Antibody variants against a Spiroplasma DUF1904 protein

Our target was a DUF1904 family protein from Spiroplasma, or possibly one domain of it. The site lay mostly on helices and their neighbouring loops, where charged and polar side chains surrounded a few hydrophobic ones.

The target sequence: MPIFSFRGVPEEKVREYYNKVDEIGKLINANVKKIVFWFEPYKLIGDSRQENAILVKVDWIGRPLKQELLAKHIQENFSNYSDNIYVQFNEVNNFLYLNGVCVG

The starting binder, an antibody Fv: VH: QVQLQQSGPRLVRPSQTLSLTCAISGDSVTNSVRGWNWIRQSPSRGLEWLGYTFYISRWHNDYAVSVKSRITVNPDTSRNQFTLQLNSVTPEDTALYYCARIYTSSRLDYWGQGTLVTVSS VL: QSALTQPASVSGSPGQSITISCTGTSSEPEYEMPASWYQQHPDKAPKVLLYYTDIRASGVSSRFSGSKSGNTASLTISGLQAEDQADYHCSSWTPDDSLVFGGGTKLTVL

Predicted structure:
Amino acid sequence: MPIFSFRGVPEEKVREYYNKVDEIGKLINANVKKIVFWFEPYKLIGDSRQENAILVKVDWIGRPLKQELLAKHIQENFSNYSDNIYVQFNEVNNFLYLNGVCVG
Amino acid sequence: QVQLQQSGPRLVRPSQTLSLTCAISGDSVTNSVRGWNWIRQSPSRGLEWLGYTFYISRWHNDYAVSVKSRITVNPDTSRNQFTLQLNSVTPEDTALYYCARIYTSSRLDYWGQGTLVTVSS
Amino acid sequence: QSALTQPASVSGSPGQSITISCTGTSSEPEYEMPASWYQQHPDKAPKVLLYYTDIRASGVSSRFSGSKSGNTASLTISGLQAEDQADYHCSSWTPDDSLVFGGGTKLTVL
Repeated sequence: MPIFSFRGVPEEKVREYYNKVDEIGKLINANVKKIVFWFEPYKLIGDSRQENAILVKVDWIGRPLKQELLAKHIQENFSNYSDNIYVQFNEVNNFLYLNGVCVG
Repeated sequence: QVQLQQSGPRLVRPSQTLSLTCAISGDSVTNSVRGWNWIRQSPSRGLEWLGYTFYISRWHNDYAVSVKSRITVNPDTSRNQFTLQLNSVTPEDTALYYCARIYTSSRLDYWGQGTLVTVSS
Repeated sequence: QSALTQPASVSGSPGQSITISCTGTSSEPEYEMPASWYQQHPDKAPKVLLYYTDIRASGVSSRFSGSKSGNTASLTISGLQAEDQADYHCSSWTPDDSLVFGGGTKLTVL
């Protein structure tokens, strides 16, 4: 159930990274069929040297032994597009509902 | 066709290191979608996963908590194989040892033939 | 930490259907990956039957099916045959990145 949200990177590059979903699943011991990517076409608004930053948010039930491995894998994949790659992990509970049914 | 062939001694004395080897044919130990596991089986504990190694940009390992202080699983890319080293064995390490491939994290789809290892004086 | 509980034995007659359960101790389904199931005949290595709860491995008969309800996965064998007499193991990952097996179920075909 890892949900990835990508900001500050072209949609085409998000699609290219999804081609590694089996590798990502192996890296974090996740069911690859439950890995979801969202592309978010947002622009950064700021007054800092952090313009053109990439933000990747990962909403998951948490894998503390794997989070640094995943953060590094993401950074390595996008390092050619930005010098500022933020990866934020948001730990969520397992109450995901699809059409009114808890699917976890 | 993928095959896993085990080798190693069948008798080990207490306090010594148990070493087993698993040779891979029909696949590569460096394939990033696979993990290379050691699993043992005994009447008292059933099937017990010990740990594995896998390659994604670099080598990674995960080990069962019960053996983490004593175990090492190492790949050998030049021979396309991987090894188990279990240090400081006791008679409670007597078991049938298997190597096995996991595909992604979903299934152990190829297993070695098994090696019965006895730890005794 | 989750453990997987299976019945120690089940039995059935040729042609019948039987079901083997595998129950996790976690109350949170997301920490338990979908179950995989393995068949083991005497003196042989286990063979994968199902993964992701209900997907049959290559070459596995459609007589084998799987389901999940809450923290309990089930393996169903329909049209029971003498060669189905074996040990059956469920397996899943834990949240601390360990692969665990159930205690195993001996199926006897009477």

I'll mark binder residues HC for the heavy chain and LC for the light chain, so any residue without a prefix is the target's. Numbering is sequential along each chain. Every structure here was predicted, and every effect on binding was a computer's judgement of the modelled interface, with nothing measured. Each mutant was built on, and compared with, the best design so far, which I'll call the parent.

1. The first edit was HC Phe54Gly, in CDR-H2, where the phenylalanine ring rested against Lys26 and Leu27. With this edit, the modelled complex seemed far more loosely bound. The mutant could not be placed reliably on the target, so there were no new contacts to inspect. Glycine probably took away a hydrophobic surface that covered this part of the helix, and it may also have loosened the loop.

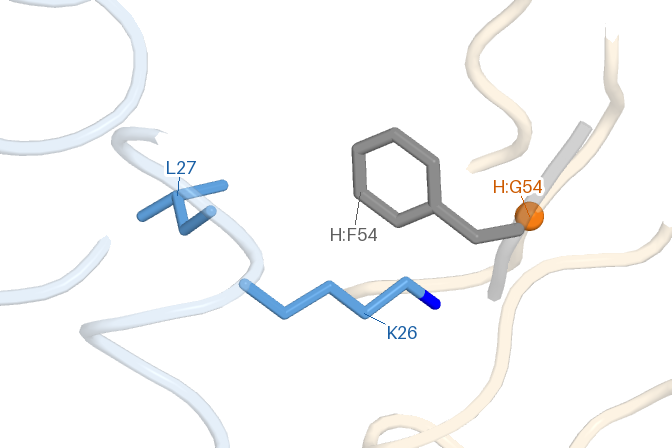
HC Phe54Gly, with the old side chain in gray, the new residue in orange, and target Lys26 and Leu27 in blue. These views use one predicted model apiece and draw its polar contacts as dashes; the discussion ignores those that don't recur across predictions.

2. Next came HC Ser105Glu, in CDR-H3. The serine hydrogen-bonded to Lys26 and Asn29 and sat snugly against the latter. In this binder, the edit was predicted to reduce binding sharply, and no trustworthy arrangement of the complex emerged. You might have expected glutamate to pair with the lysine, but the space was probably too tight for a longer, charged side chain.

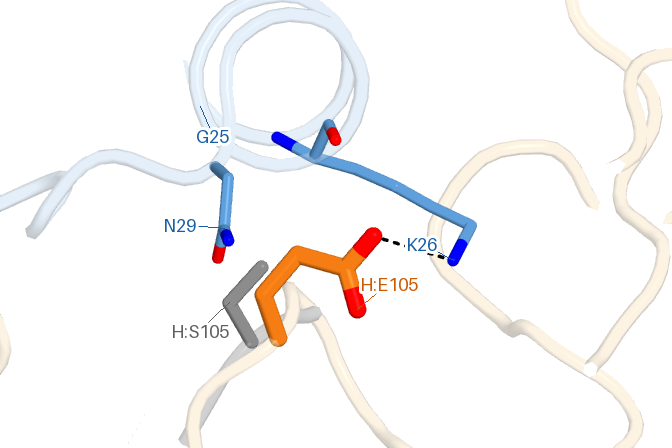
HC Ser105Glu, shown with target Gly25, Lys26 and Asn29.

3. Over in CDR-L3, LC Asp97Asn replaced an aspartate that hydrogen-bonded to Asn29 and lay against Lys66. The edit compromised predicted affinity for the target, and left the binder's position uncertain. Asparagine has nearly the shape of aspartate but no charge, which suggested that a negative charge near Lys66 mattered.

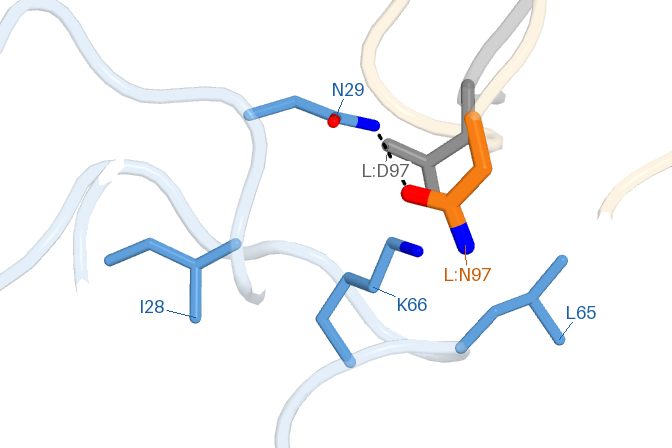
LC Asp97Asn, shown with target Ile28, Asn29, Leu65 and Lys66.

4. LC Pro34Asp changed a CDR-L1 proline that leaned on Asn31. The computed verdict was improved binding, and this mutant became the parent. The aspartate stayed against Asn31, hydrogen-bonded to it, and formed a salt bridge with Lys34. Elsewhere, HC Ser105 traded its hydrogen bond to Asn29 for one to the Ala30 backbone, LC Met33 lost touch with Ala30, and LC Lys68 came close to the likewise positive Lys34. The new polar pairings, which proline's side chain could not offer, probably outweighed any repulsion.

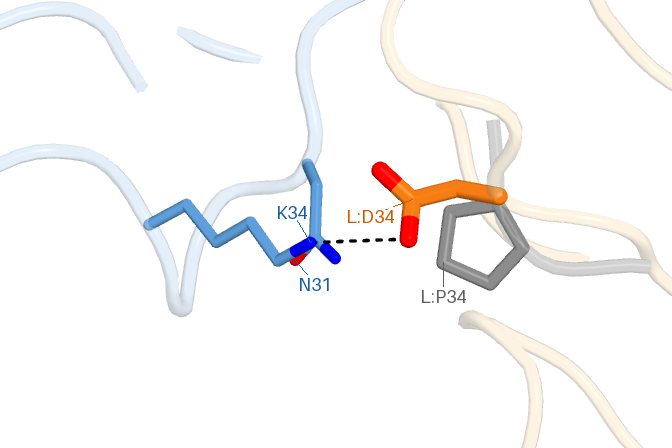
LC Pro34Asp beside target Asn31 and Lys34.

5. Back in CDR-H3, HC Thr104Ile altered a threonine that touched Asp22 and Val32 and had a backbone hydrogen bond with Lys26. The resulting binder was expected to grip the target about as firmly as the parent, so threonine stayed. Isoleucine preserved those contacts and spread onto Gly25 and Lys26, while HC Ser105 switched its hydrogen bonding from Ala30 to Lys26 and Asn29. The position apparently accepted a somewhat larger branched residue without rewarding the extra contact.

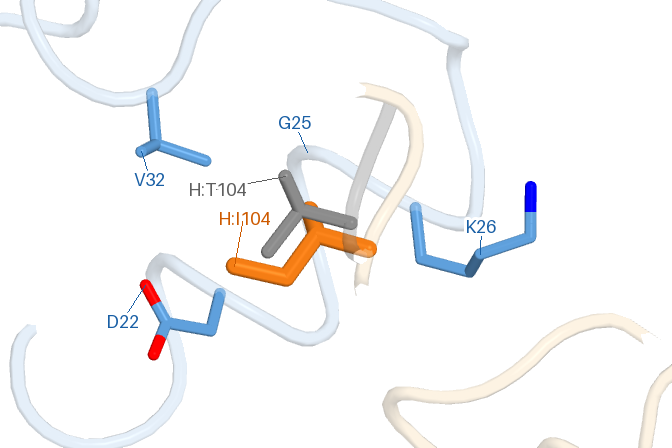
HC Thr104Ile among target Asp22, Gly25, Lys26 and Val32.

6. LC Tyr31Lys replaced a CDR-L1 ring that lay on Ile61. With this edit, the predicted complex seemed about as tightly bound, and the parent was retained. The lysine only grazed Asn94, and HC Thr104 lost its backbone hydrogen bond with Lys26. The ring's contact with Ile61 therefore appeared to contribute little in this parent.

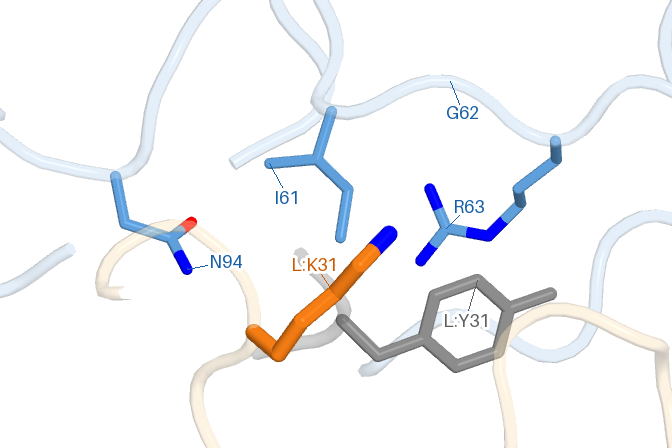
LC Tyr31Lys, shown with target Ile61, Gly62, Arg63 and Asn94.

7. HC Tyr103Thr changed a CDR-H3 tyrosine that made only glancing contact with Asp22. In this binder, the edit greatly reduced computed binding, and the prediction settled on no dependable placement. So faint a contact did not explain so large a loss. One possibility was that the ring supported the shape of CDR-H3, holding HC Thr104 and HC Ser105 against the target.

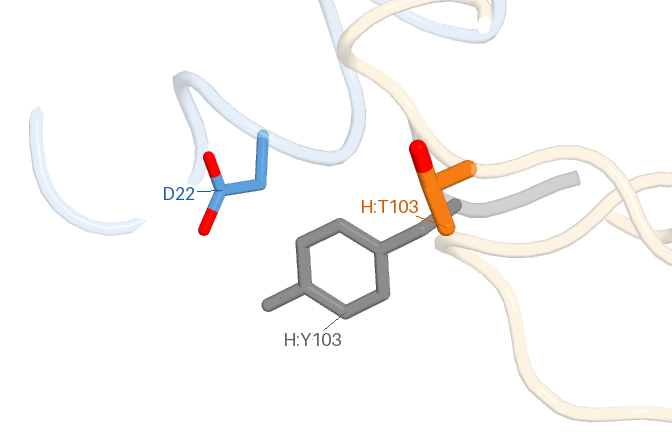
HC Tyr103Thr beside target Asp22.

8. LC Pro95Arg fell in CDR-L3, at a proline with no consistent contact with the target. The edit boosted predicted affinity and was carried forward alongside LC Pro34Asp. The arginine hydrogen-bonded to the backbone of Ile61 and Gly62 and made a salt bridge with Glu91, although HC Tyr52 and HC Thr104 lost their hydrogen bonds with Lys26. The likely advantage was reach, since arginine's long side chain ends in a positive group suited to both backbone carbonyls and a carboxylate.

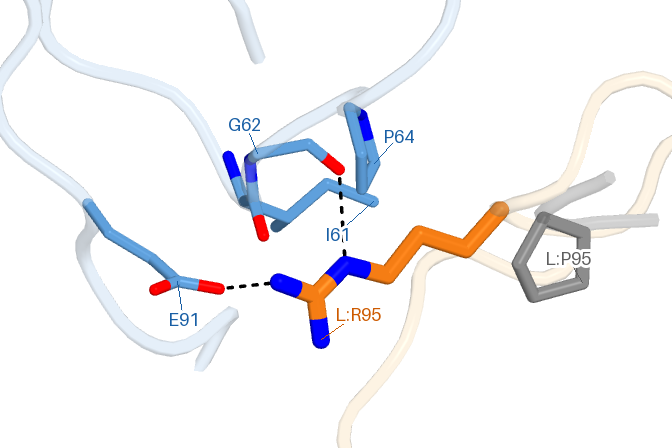
LC Pro95Arg, shown with target Ile61, Gly62, Pro64 and Glu91.

9. HC Tyr52Asn shortened a CDR-H2 residue that, in this parent, hydrogen-bonded to Asn29. The prediction's verdict was improved binding, making this mutant the new parent. The asparagine itself merely brushed Lys26. However, the framework residue HC Asp62 now hydrogen-bonded to Asn29, and HC Thr104 bonded to the backbone of Asp22 and Lys26. The benefit was probably indirect, with removal of the bulky ring letting other residues settle against the target.

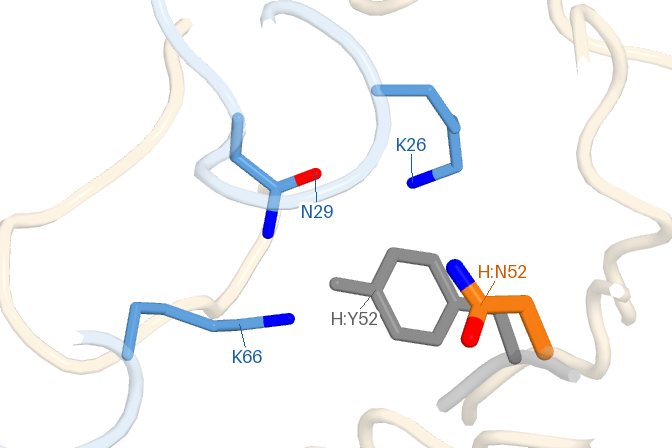
HC Tyr52Asn, shown with target Lys26, Asn29 and Lys66.

10. HC Ser105Phe brought us back to the CDR-H3 serine, which now sat against Asn29 and hydrogen-bonded to the Ala30 backbone. The edit yielded a binder predicted to grip far less firmly than the parent. The ring contacted Asn29, Ala30 and Asn31, but the serine's hydrogen bond was gone. Next door, HC Thr104 lost its bonds to the target backbone and its contact with Val32. Taken with the glutamate mutant, this suggested that a large side chain here, charged or hydrophobic, disturbed the seating of the loop.

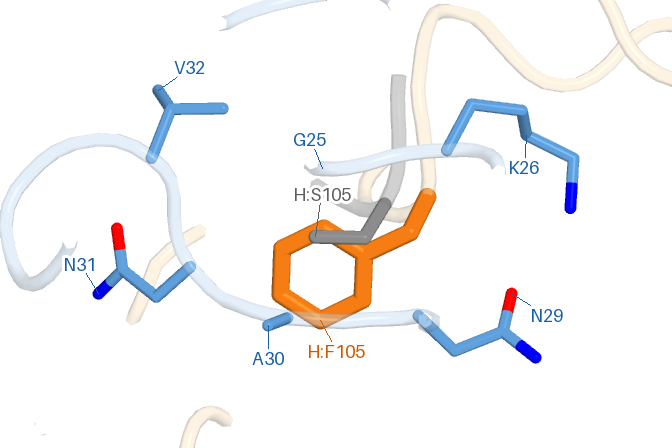
HC Ser105Phe among target Gly25, Lys26, Asn29, Ala30, Asn31 and Val32.

11. HC His60Leu exchanged a CDR-H2 histidine that rested on Leu69. With leucine there, the modelled complex seemed about as tightly bound, and the edit was not kept. Leucine also rested on Leu69, while HC Ser57 gained a hydrogen bond to Glu76 and LC Pro29 met Phe95. Those additions brought no clear benefit, and either side chain seemed adequate to cover Leu69.

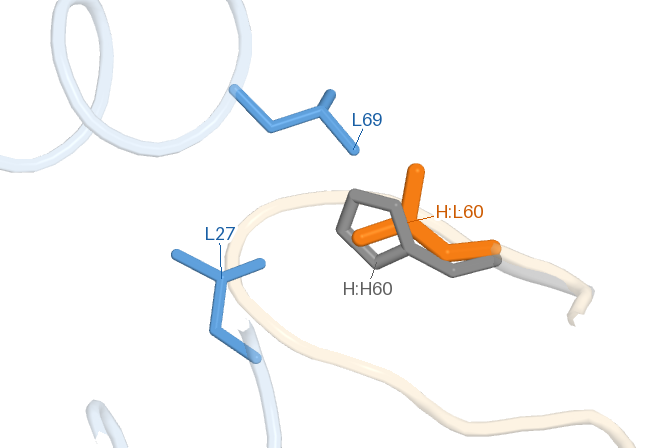
HC His60Leu beside target Leu27 and Leu69.

12. HC His60Val put a smaller residue in place of that same histidine against Leu69. In this binder, the edit did not appreciably alter predicted binding, so histidine remained. Valine still reached Leu69, HC Ser57 again bonded to Glu76, and HC Arg58 lay against Lys72. This position apparently offered a simple packing contact with little need for histidine's particular chemistry.

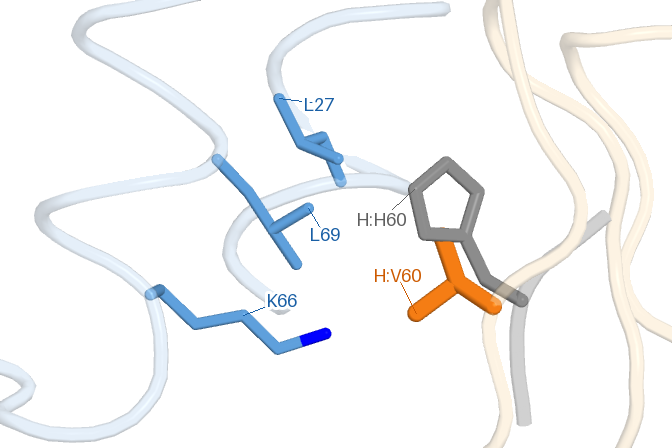
HC His60Val, shown with target Leu27, Lys66 and Leu69.

13. LC Asp97Tyr revisited the CDR-L3 aspartate, still hydrogen-bonded to Asn29 and lying against Lys66. The edit compromised computed affinity for the target. Tyrosine contacted Leu65 and Lys66 but made no bond to Asn29. Although LC Glu32 gained a salt bridge with Lys34, HC Thr104 lost its bonds to the target backbone and LC Tyr31 left Asn94. Both replacements at this position had removed the negative charge, and neither similar shape nor added bulk seemed to make up for it.

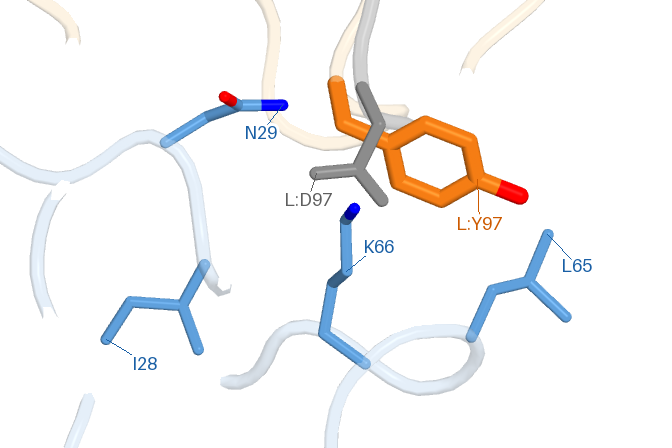
LC Asp97Tyr among target Ile28, Asn29, Leu65 and Lys66.

14. HC Thr104Trp replaced the threonine that touched Asp22 and Val32 and hydrogen-bonded to the backbone of Asp22 and Lys26. The computed verdict was reduced binding. Tryptophan kept the packing but lost those hydrogen bonds. HC Ser32 also lost its bond to Glu23, HC Ile102 came away from Lys26, and HC Ser105 swapped its Ala30 bond for bonds to Lys26 and Asn29. Since isoleucine, which also lacks a hydroxyl, had been tolerated in an earlier parent, bulk was the likelier problem.

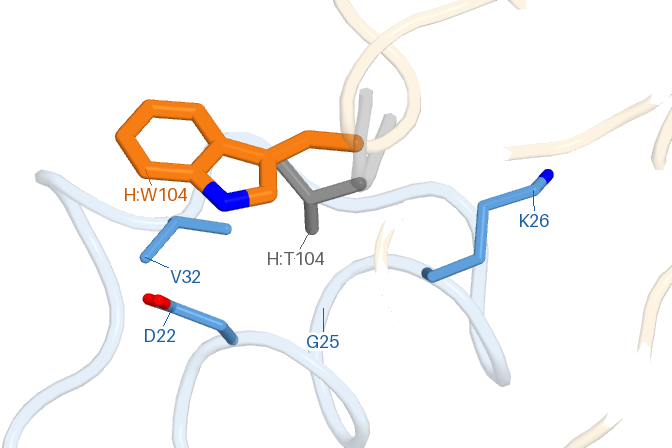
HC Thr104Trp, shown with target Asp22, Gly25, Lys26 and Val32.

15. HC Ser32Thr added a methyl group to a CDR-H1 serine that touched Glu23 and hydrogen-bonded to it. This binder was expected to hold the target about as firmly as the parent, which stayed in place. Threonine made the same contacts, presumably because it preserved the hydroxyl and its methyl neither helped nor interfered.

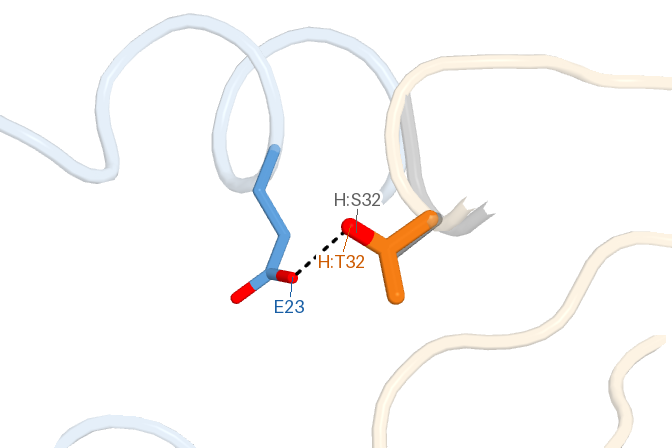
HC Ser32Thr beside target Glu23.

The best design overall was therefore the ninth mutant, carrying LC Pro34Asp, LC Pro95Arg and HC Tyr52Asn. Its predicted binding was far better than that of the starting design, and its interface was modelled with confidence.

Its sequence: VH: QVQLQQSGPRLVRPSQTLSLTCAISGDSVTNSVRGWNWIRQSPSRGLEWLGNTFYISRWHNDYAVSVKSRITVNPDTSRNQFTLQLNSVTPEDTALYYCARIYTSSRLDYWGQGTLVTVSS VL: QSALTQPASVSGSPGQSITISCTGTSSEPEYEMDASWYQQHPDKAPKVLLYYTDIRASGVSSRFSGSKSGNTASLTISGLQAEDQADYHCSSWTRDDSLVFGGGTKLTVL

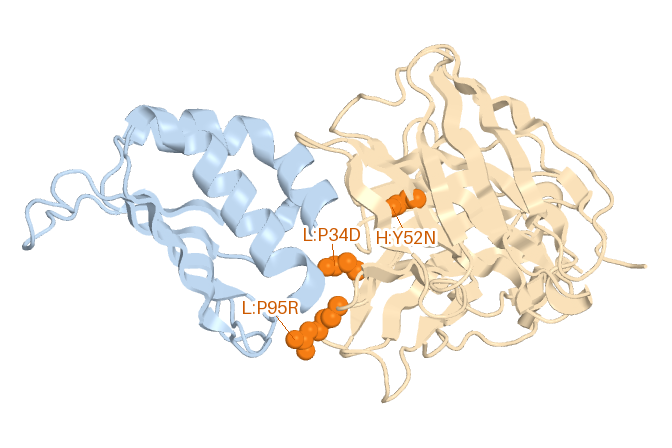
The whole final complex, with the target in pale blue, the binder in pale orange, and the side chains that differ from the start as orange spheres.

So what did this target want from a binder? Along the stretch from Asp22 to Ala30, the predictions favored a close fit: a hydrophobic ring at HC Phe54 over Lys26 and Leu27, a modest branched residue at HC Thr104, and a small hydrogen-bonding one at HC Ser105. They also favored keeping the ring of HC Tyr103 and having the compact HC Asn52, both probably for indirect reasons. Around that core, they favored complementary charges, with LC Asp34 by Asn31 and Lys34, LC Asp97 by Asn29 and Lys66, and LC Arg95 reaching Glu91 and the nearby loop backbone.

HC Ser32, HC His60 and LC Tyr31 tolerated the replacements tried, without clear gain. The changes to avoid, by these predictions, were stripping the ring from HC Phe54 or HC Tyr103, neutralizing LC Asp97, and crowding CDR-H3 with a large residue in place of HC Ser105 or one as bulky as tryptophan in place of HC Thr104.